Client: The target is Group-specific protein: MQTKEMRLRRIQHLAYEIMDEMNLKKEPRQFDTLRLVIDNLSRAIGDLSDPLGDYSLDYIEEKVGNAHYLLFKSEKKIPFHS

The starting antibody Fv, numbered sequentially along each chain, is: VH: QVQLQESGPGLVKPSETLSLTCTVSGFSVNDGALHWVRQAPGKGLEWLGVIYISGITQYNTPFTSRLTISVDTSKNQFSLKLSSVTAADTAVYYCARTEGIIIAHWGQGTLVTVSS VL: EIVLTQSPDFQSVTPKEKVTITCRASQSIENYLHWYQQKPDQSPKLLIKHASTLESGIPSRFSGSGSGTDFTLTINSLEAEDAATYYCQQNFVTPYTFGQGTKLEIK

Consultant: All structures and binding effects here are predictions, not measurements, and may be mistaken.

Client: Heavy Tyr52 hydrogen-bonds to target His13 and contacts Tyr16 and Asp20, while light Gln27 touches target Gln2 and Met6. Is heavy Y52W/light Q27I worth it?

Consultant: Probably, yes. A large gain in binding is predicted, making this design the reference. Heavy Trp52 lies against target His13, Tyr16, Glu17 and Asp20, and light Ile27 keeps the same partners. Light Tyr32 gains a hydrogen bond to target Arg10, though light Tyr96 loses its hydrogen bonds. The broader ring may cover the helix better, but either substitution could be responsible.

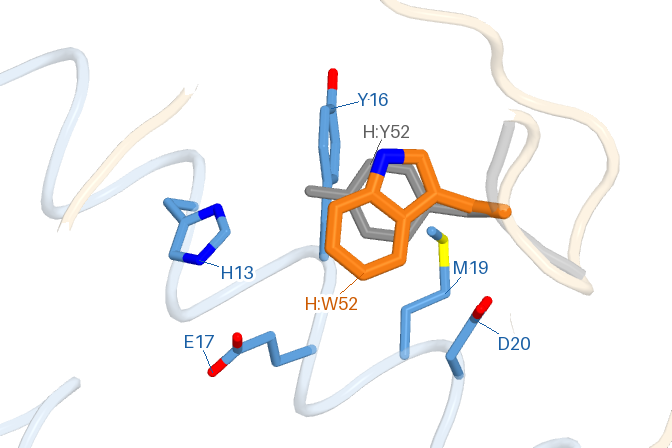
Heavy Y52W (old side chain gray, new orange) beside target His13, Tyr16, Glu17 and Asp20 (blue). These views use one predicted model apiece and draw its polar contacts as dashes; only those that persist from model to model count as bonds in the text.

Client: What affinity change is expected from heavy W52Y/light Y32E, replacing that tryptophan and the tyrosine on target Arg10?

Consultant: A predicted decrease. Heavy Tyr52 misses target His13 and Glu17, and light Glu32 trades target Arg10 for a salt bridge with Lys76. That bridge apparently cannot repay the lost packing.

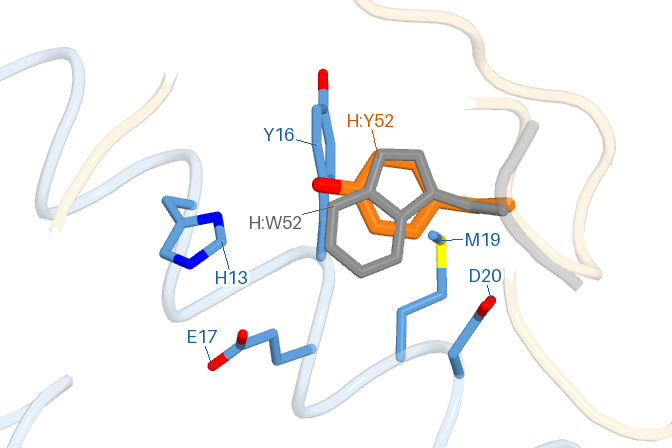
Heavy W52Y beside target His13, Tyr16, Glu17 and Asp20.

Client: Heavy W52L/light I27L puts leucine at the tryptophan's site and at the contact with target Gln2 and Met6. Is that a gain or a loss?

Consultant: A loss, as modelled. Heavy Leu52 retains only target Tyr16, and light Leu27 only target Gln2. Leucine probably cannot span the surface that the flat indole covers.

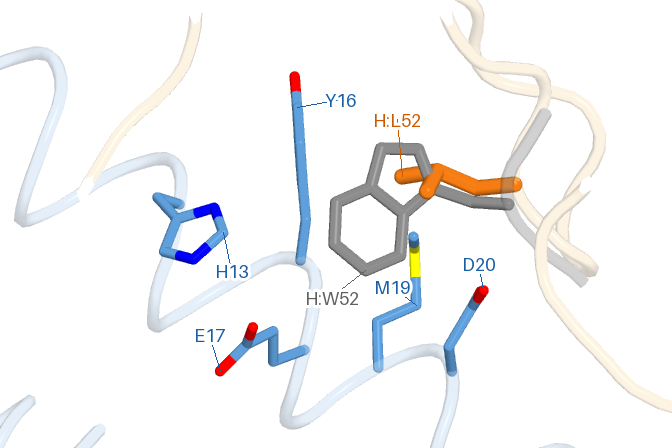
Heavy W52L beside target His13, Tyr16, Glu17 and Asp20.

Client: Heavy Ile101 rests on target Glu17 and Phe72, and the backbone of light Asn91 hydrogen-bonds to target His13. Does heavy I101V/light N91G strengthen binding?

Consultant: No; predicted binding roughly matches the reference, which stays. Valine keeps the same partners, while glycine only grazes target Arg10 and His13. The asparagine side chain seems dispensable.

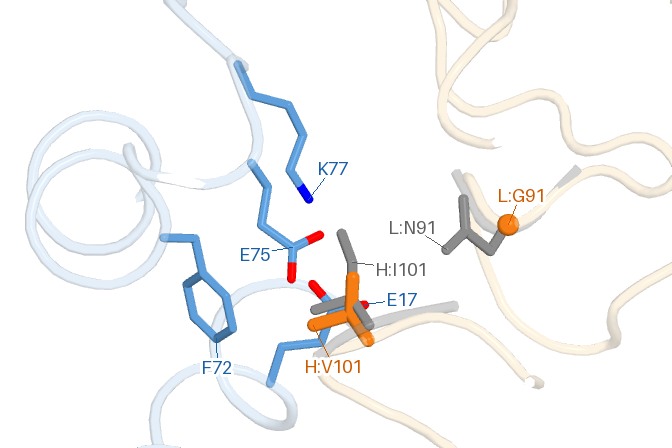
Heavy I101V/light N91G with target Glu17, Phe72 and Glu75.

Client: Heavy G32L/I101R replaces that isoleucine and a glycine that scarcely reaches target Leu24. Better or worse?

Consultant: Worse, by prediction. Heavy Arg101 keeps the packing and forms a salt bridge with target Glu21, while heavy Leu32 gains nothing. The contacts don't explain the drop; losing glycine might strain its loop.

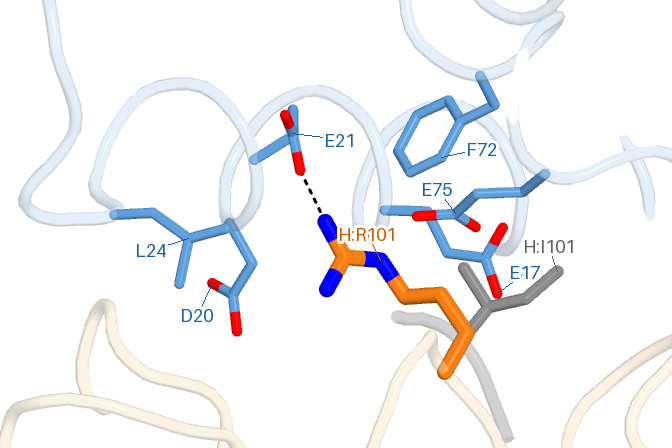
Heavy I101R near target Glu17, Glu21 and Phe72.

Client: How does heavy I101R/light I27F fare, changing the isoleucines on target Glu17 and Phe72 and on target Gln2 and Met6?

Consultant: It is predicted to fare better, and becomes the reference. Both positions keep their partners, and heavy Arg101 adds salt bridges to target Glu17 and Glu75. Light Phe92 and Tyr96 gain hydrogen bonds to target His13. Positive charge plausibly suits this acidic patch, although the new phenylalanine may contribute.

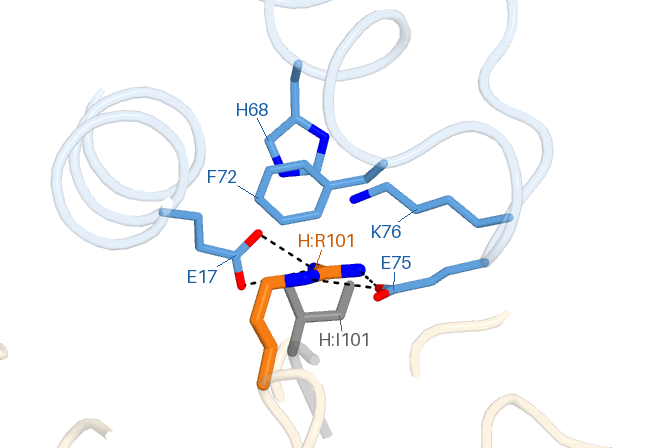
Heavy I101R near target Glu17, Phe72 and Glu75.

Client: Heavy Leu34 has no lasting target contact, and light Tyr32 leans on target Arg10. Is heavy L34K/light Y32T worthwhile?

Consultant: Probably. Binding is predicted to rise, and this design is the new reference. Heavy Lys34 makes no stable contact either, light Thr32 hardly meets target Arg10, and heavy Ile53 picks up target Asn23. Direct contacts leave the gain unexplained.

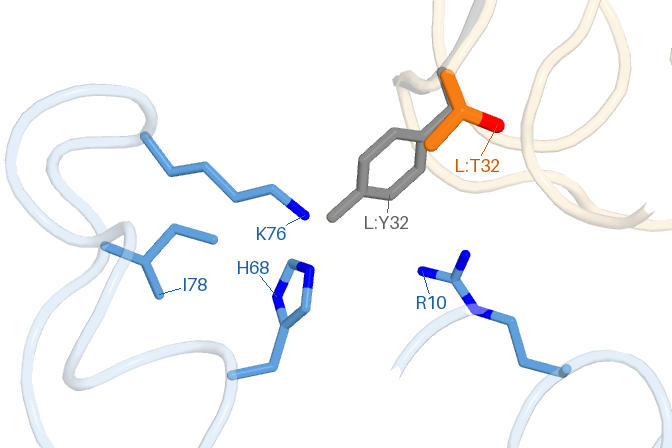
Light Y32T near target Arg10 and Lys76.

Client: Heavy Ile53 touches target Asp20, Asn23 and Leu24, and heavy Arg101 bridges the target glutamates. What affinity change is expected for heavy I53K/R101T?

Consultant: A large predicted decrease. Heavy Lys53 loses target Asn23, and heavy Thr101 hydrogen-bonds to target Glu75 but cannot form salt bridges. Neutral hydrogen bonds may be a poor replacement for charge pairing, though the lysine could also hurt.

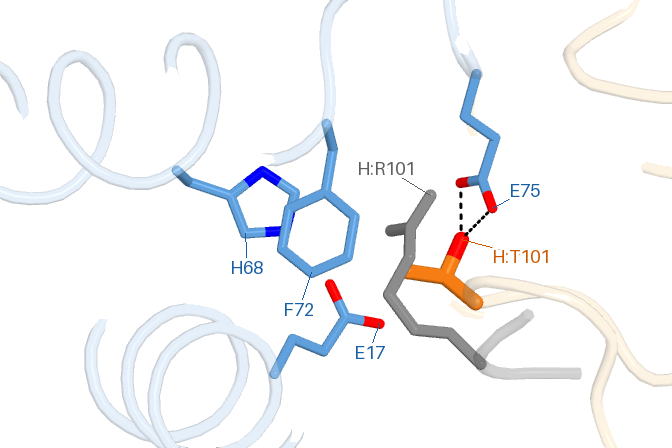
Heavy R101T near target Glu17, Phe72 and Glu75.

Client: Heavy Ile56 sits against target Tyr16 and Met19, and light Asn91 bonds to target His13. Is heavy I56R/light N91I a gain or a loss?

Consultant: A large predicted loss, with no reliable bound arrangement. Arginine may suit that hydrophobic patch poorly, but there are no trustworthy contacts to confirm it.

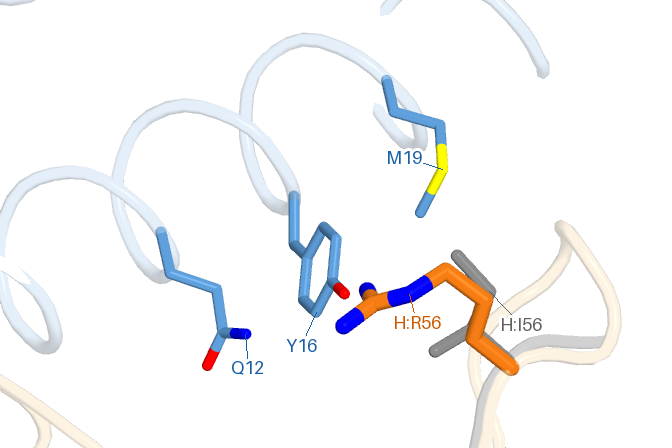
Heavy I56R overlaid on the reference pose, with target Gln12, Tyr16 and Met19.

Client: Light Phe92 lies along target Arg10, its backbone bonding to Arg10 and His13. Does heavy I56V/light F92R, which also trims the isoleucine on target Tyr16 and Met19, strengthen binding?

Consultant: No, predicted binding weakens sharply, and the pose is uncertain. The new arginine might repel target Arg10, and valine offers less packing surface.

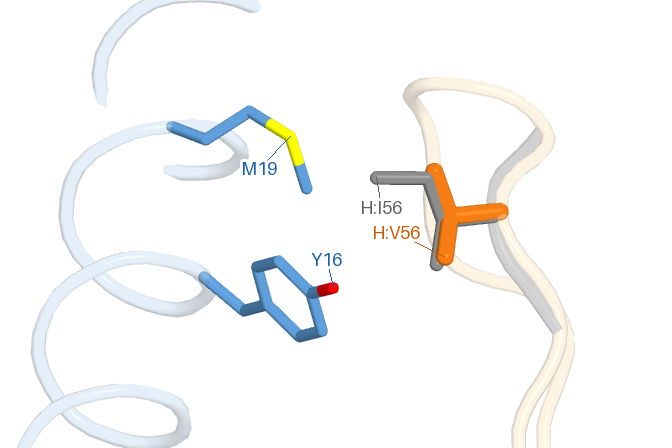
Heavy I56V overlaid on the reference pose, with target Tyr16 and Met19.

Client: Light Asn31 just brushes target Lys76, and light Asn91 has its backbone bond to target His13. Is light N31I/N91T better or worse?

Consultant: Neither; computed binding is about equal, so the reference stands. Light Ile31 has no steady partner, and light Thr91 only skims target Arg10 and His13. Neither asparagine appears essential.

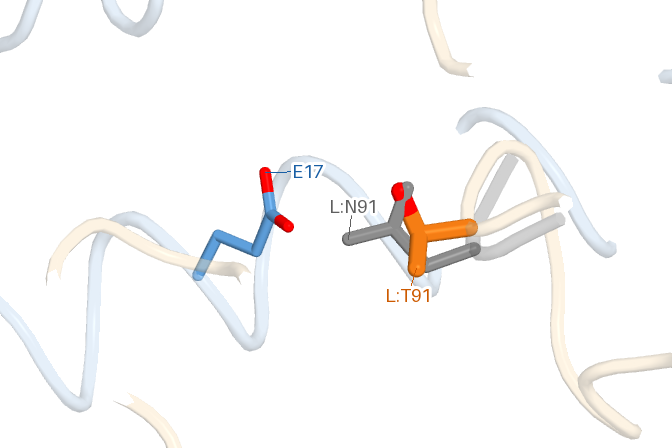
Light N91T with target Glu17.

Client: How does heavy I53V/R101I fare, altering the contact with target Asp20, Asn23 and Leu24 and the bridges to Glu17 and Glu75?

Consultant: It fares worse in the prediction. Heavy Val53 loses target Asn23, and heavy Ile101 still touches target Glu17 and Phe72, without salt bridges. This fits a role for the charge but doesn't isolate it.

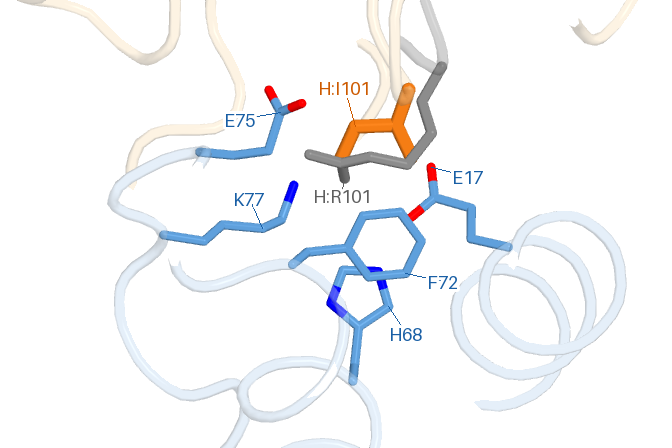
Heavy R101I near target Glu17, Phe72 and Glu75.

Client: Heavy Trp52 now covers target His13, Tyr16, Glu17, Met19 and Asp20. Is it worth reverting it and the bridging arginine, with heavy W52Y/R101I?

Consultant: Probably not; binding is predicted to fall. The tyrosine lacks contact with target His13 and Glu17, and the salt bridges vanish. Both losses plausibly matter.

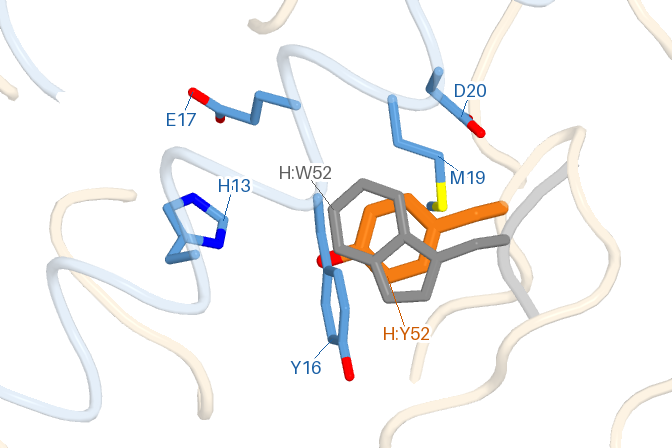
Heavy W52Y beside target His13, Tyr16, Glu17, Met19 and Asp20.

Client: What affinity change is expected from heavy W52V/R101K, at those same contacts?

Consultant: A steep predicted decrease, with no dependable pose. Keeping a positive charge is not enough here. Valine is probably too small to replace the indole, and lysine may not reproduce arginine's geometry.

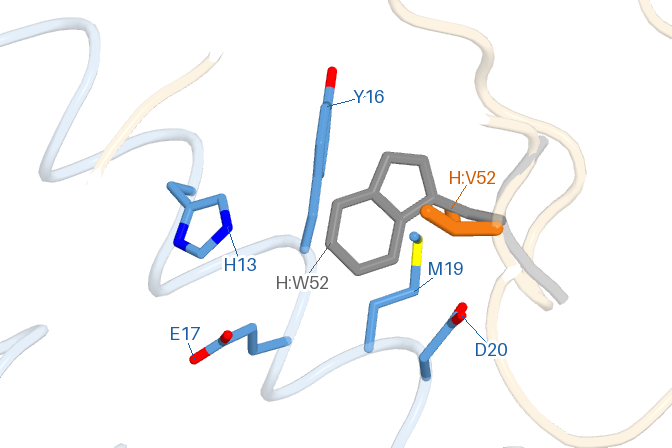
Heavy W52V overlaid on the reference pose, with target His13, Tyr16 and Asp20.

Client: Light Val93 touches target Met6, Arg9 and Arg10, next to the phenylalanine on Arg10. Is light F92Q/V93Q a gain or a loss?

Consultant: A large loss is predicted, and the binder cannot be placed with confidence. Flexible polar side chains may pack poorly against methionine and the arginines' hydrocarbon stems.

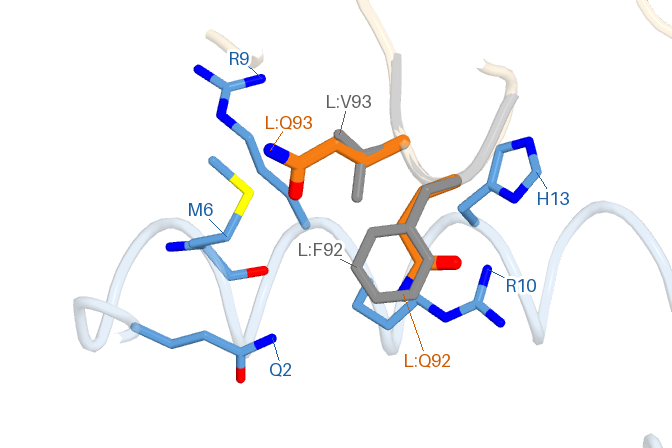
Light F92Q/V93Q overlaid on the reference pose, with target Met6, Arg9, Arg10 and His13.

Client: Light Ser28 only grazes target Gln2. Does light S28T/F92D, which also replaces the ring on target Arg10, bring stronger binding?

Consultant: No, modelled binding is far weaker. Light Thr28 stays marginal. Light Asp92 forms a salt bridge with target Arg10 but loses the packing and backbone bond there, suggesting that covering this arginine matters more than pairing its charge.

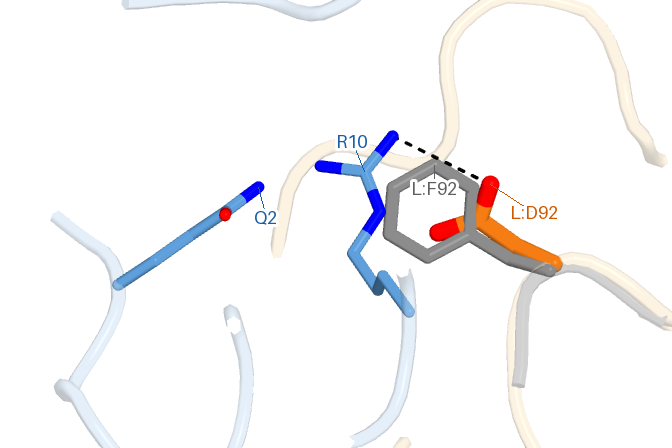
Light F92D near target Gln2 and Arg10.

Client: Heavy I53L/light F92N changes that ring and the isoleucine on target Asp20, Asn23 and Leu24. Better or worse?

Consultant: Much worse, by prediction. Leucine keeps those partners, and asparagine still touches target Arg10 but loses the backbone bond to His13. Heavy Arg101 also loses its bridge to target Glu17. The missing ring is a likely, though unproven, cause.

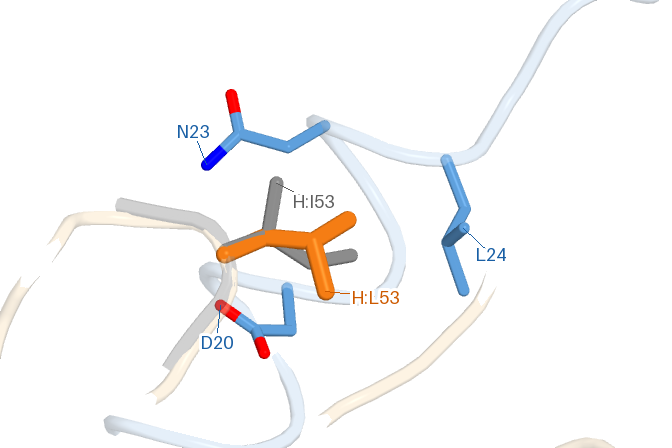
Heavy I53L beside target Asp20, Asn23 and Leu24.

Client: How does heavy I53Y/R101M fare, replacing that same isoleucine and the arginine between the target glutamates?

Consultant: It is predicted to fare worse. Heavy Tyr53 loses target Leu24, while heavy Met101 touches target Glu17, Asp20, Glu21 and Phe72. A neutral chain probably makes less of such acidic surroundings.

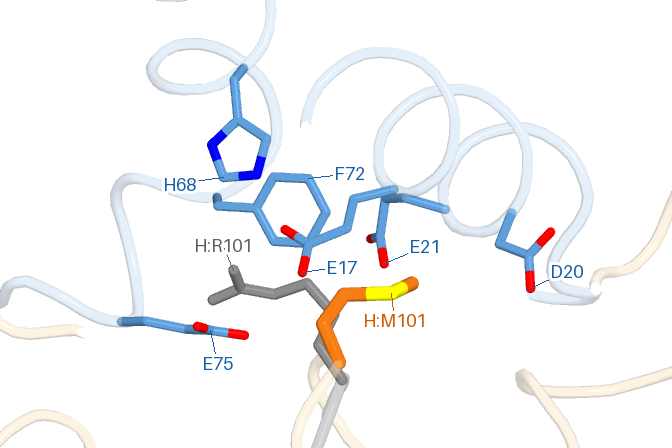
Heavy R101M near target Glu17, Asp20, Glu21 and Phe72.

Client: Which design is best overall?

Consultant: The one carrying heavy L34K/Y52W/I101R and light Q27F/Y32T, predicted to bind far better than the start, with a confidently modelled interface: VH: QVQLQESGPGLVKPSETLSLTCTVSGFSVNDGAKHWVRQAPGKGLEWLGVIWISGITQYNTPFTSRLTISVDTSKNQFSLKLSSVTAADTAVYYCARTEGRIIAHWGQGTLVTVSS VL: EIVLTQSPDFQSVTPKEKVTITCRASFSIENTLHWYQQKPDQSPKLLIKHASTLESGIPSRFSGSGSGTDFTLTINSLEAEDAATYYCQQNFVTPYTFGQGTKLEIK

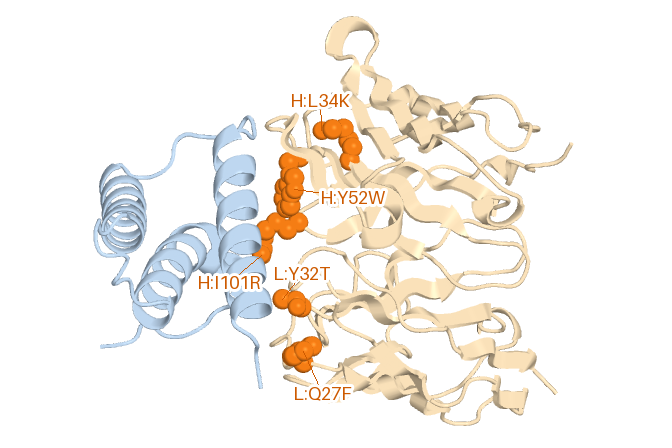
The final complex, with the target pale blue, the binder pale orange and substituted side chains as orange spheres.

Client: What does this target want from a binder?

Consultant: The predictions favor broad packing plus a well-placed positive charge, though paired substitutions leave individual credit uncertain. On the heavy chain, that means tryptophan at 52 across target His13 to Asp20, arginine at 101 between target Glu17 and Glu75, and isoleucines at 53 and 56 against target Leu24, Tyr16 and Met19.

On the light chain, they favor phenylalanine at 92 over target Arg10, with hydrophobic residues at 27 and 93 near target Met6. Light 91 tolerates glycine or threonine. The designs that fare badly argue against shrinking heavy 52, neutralizing heavy 101, or putting polar or charged side chains at light 92, even to gain a salt bridge.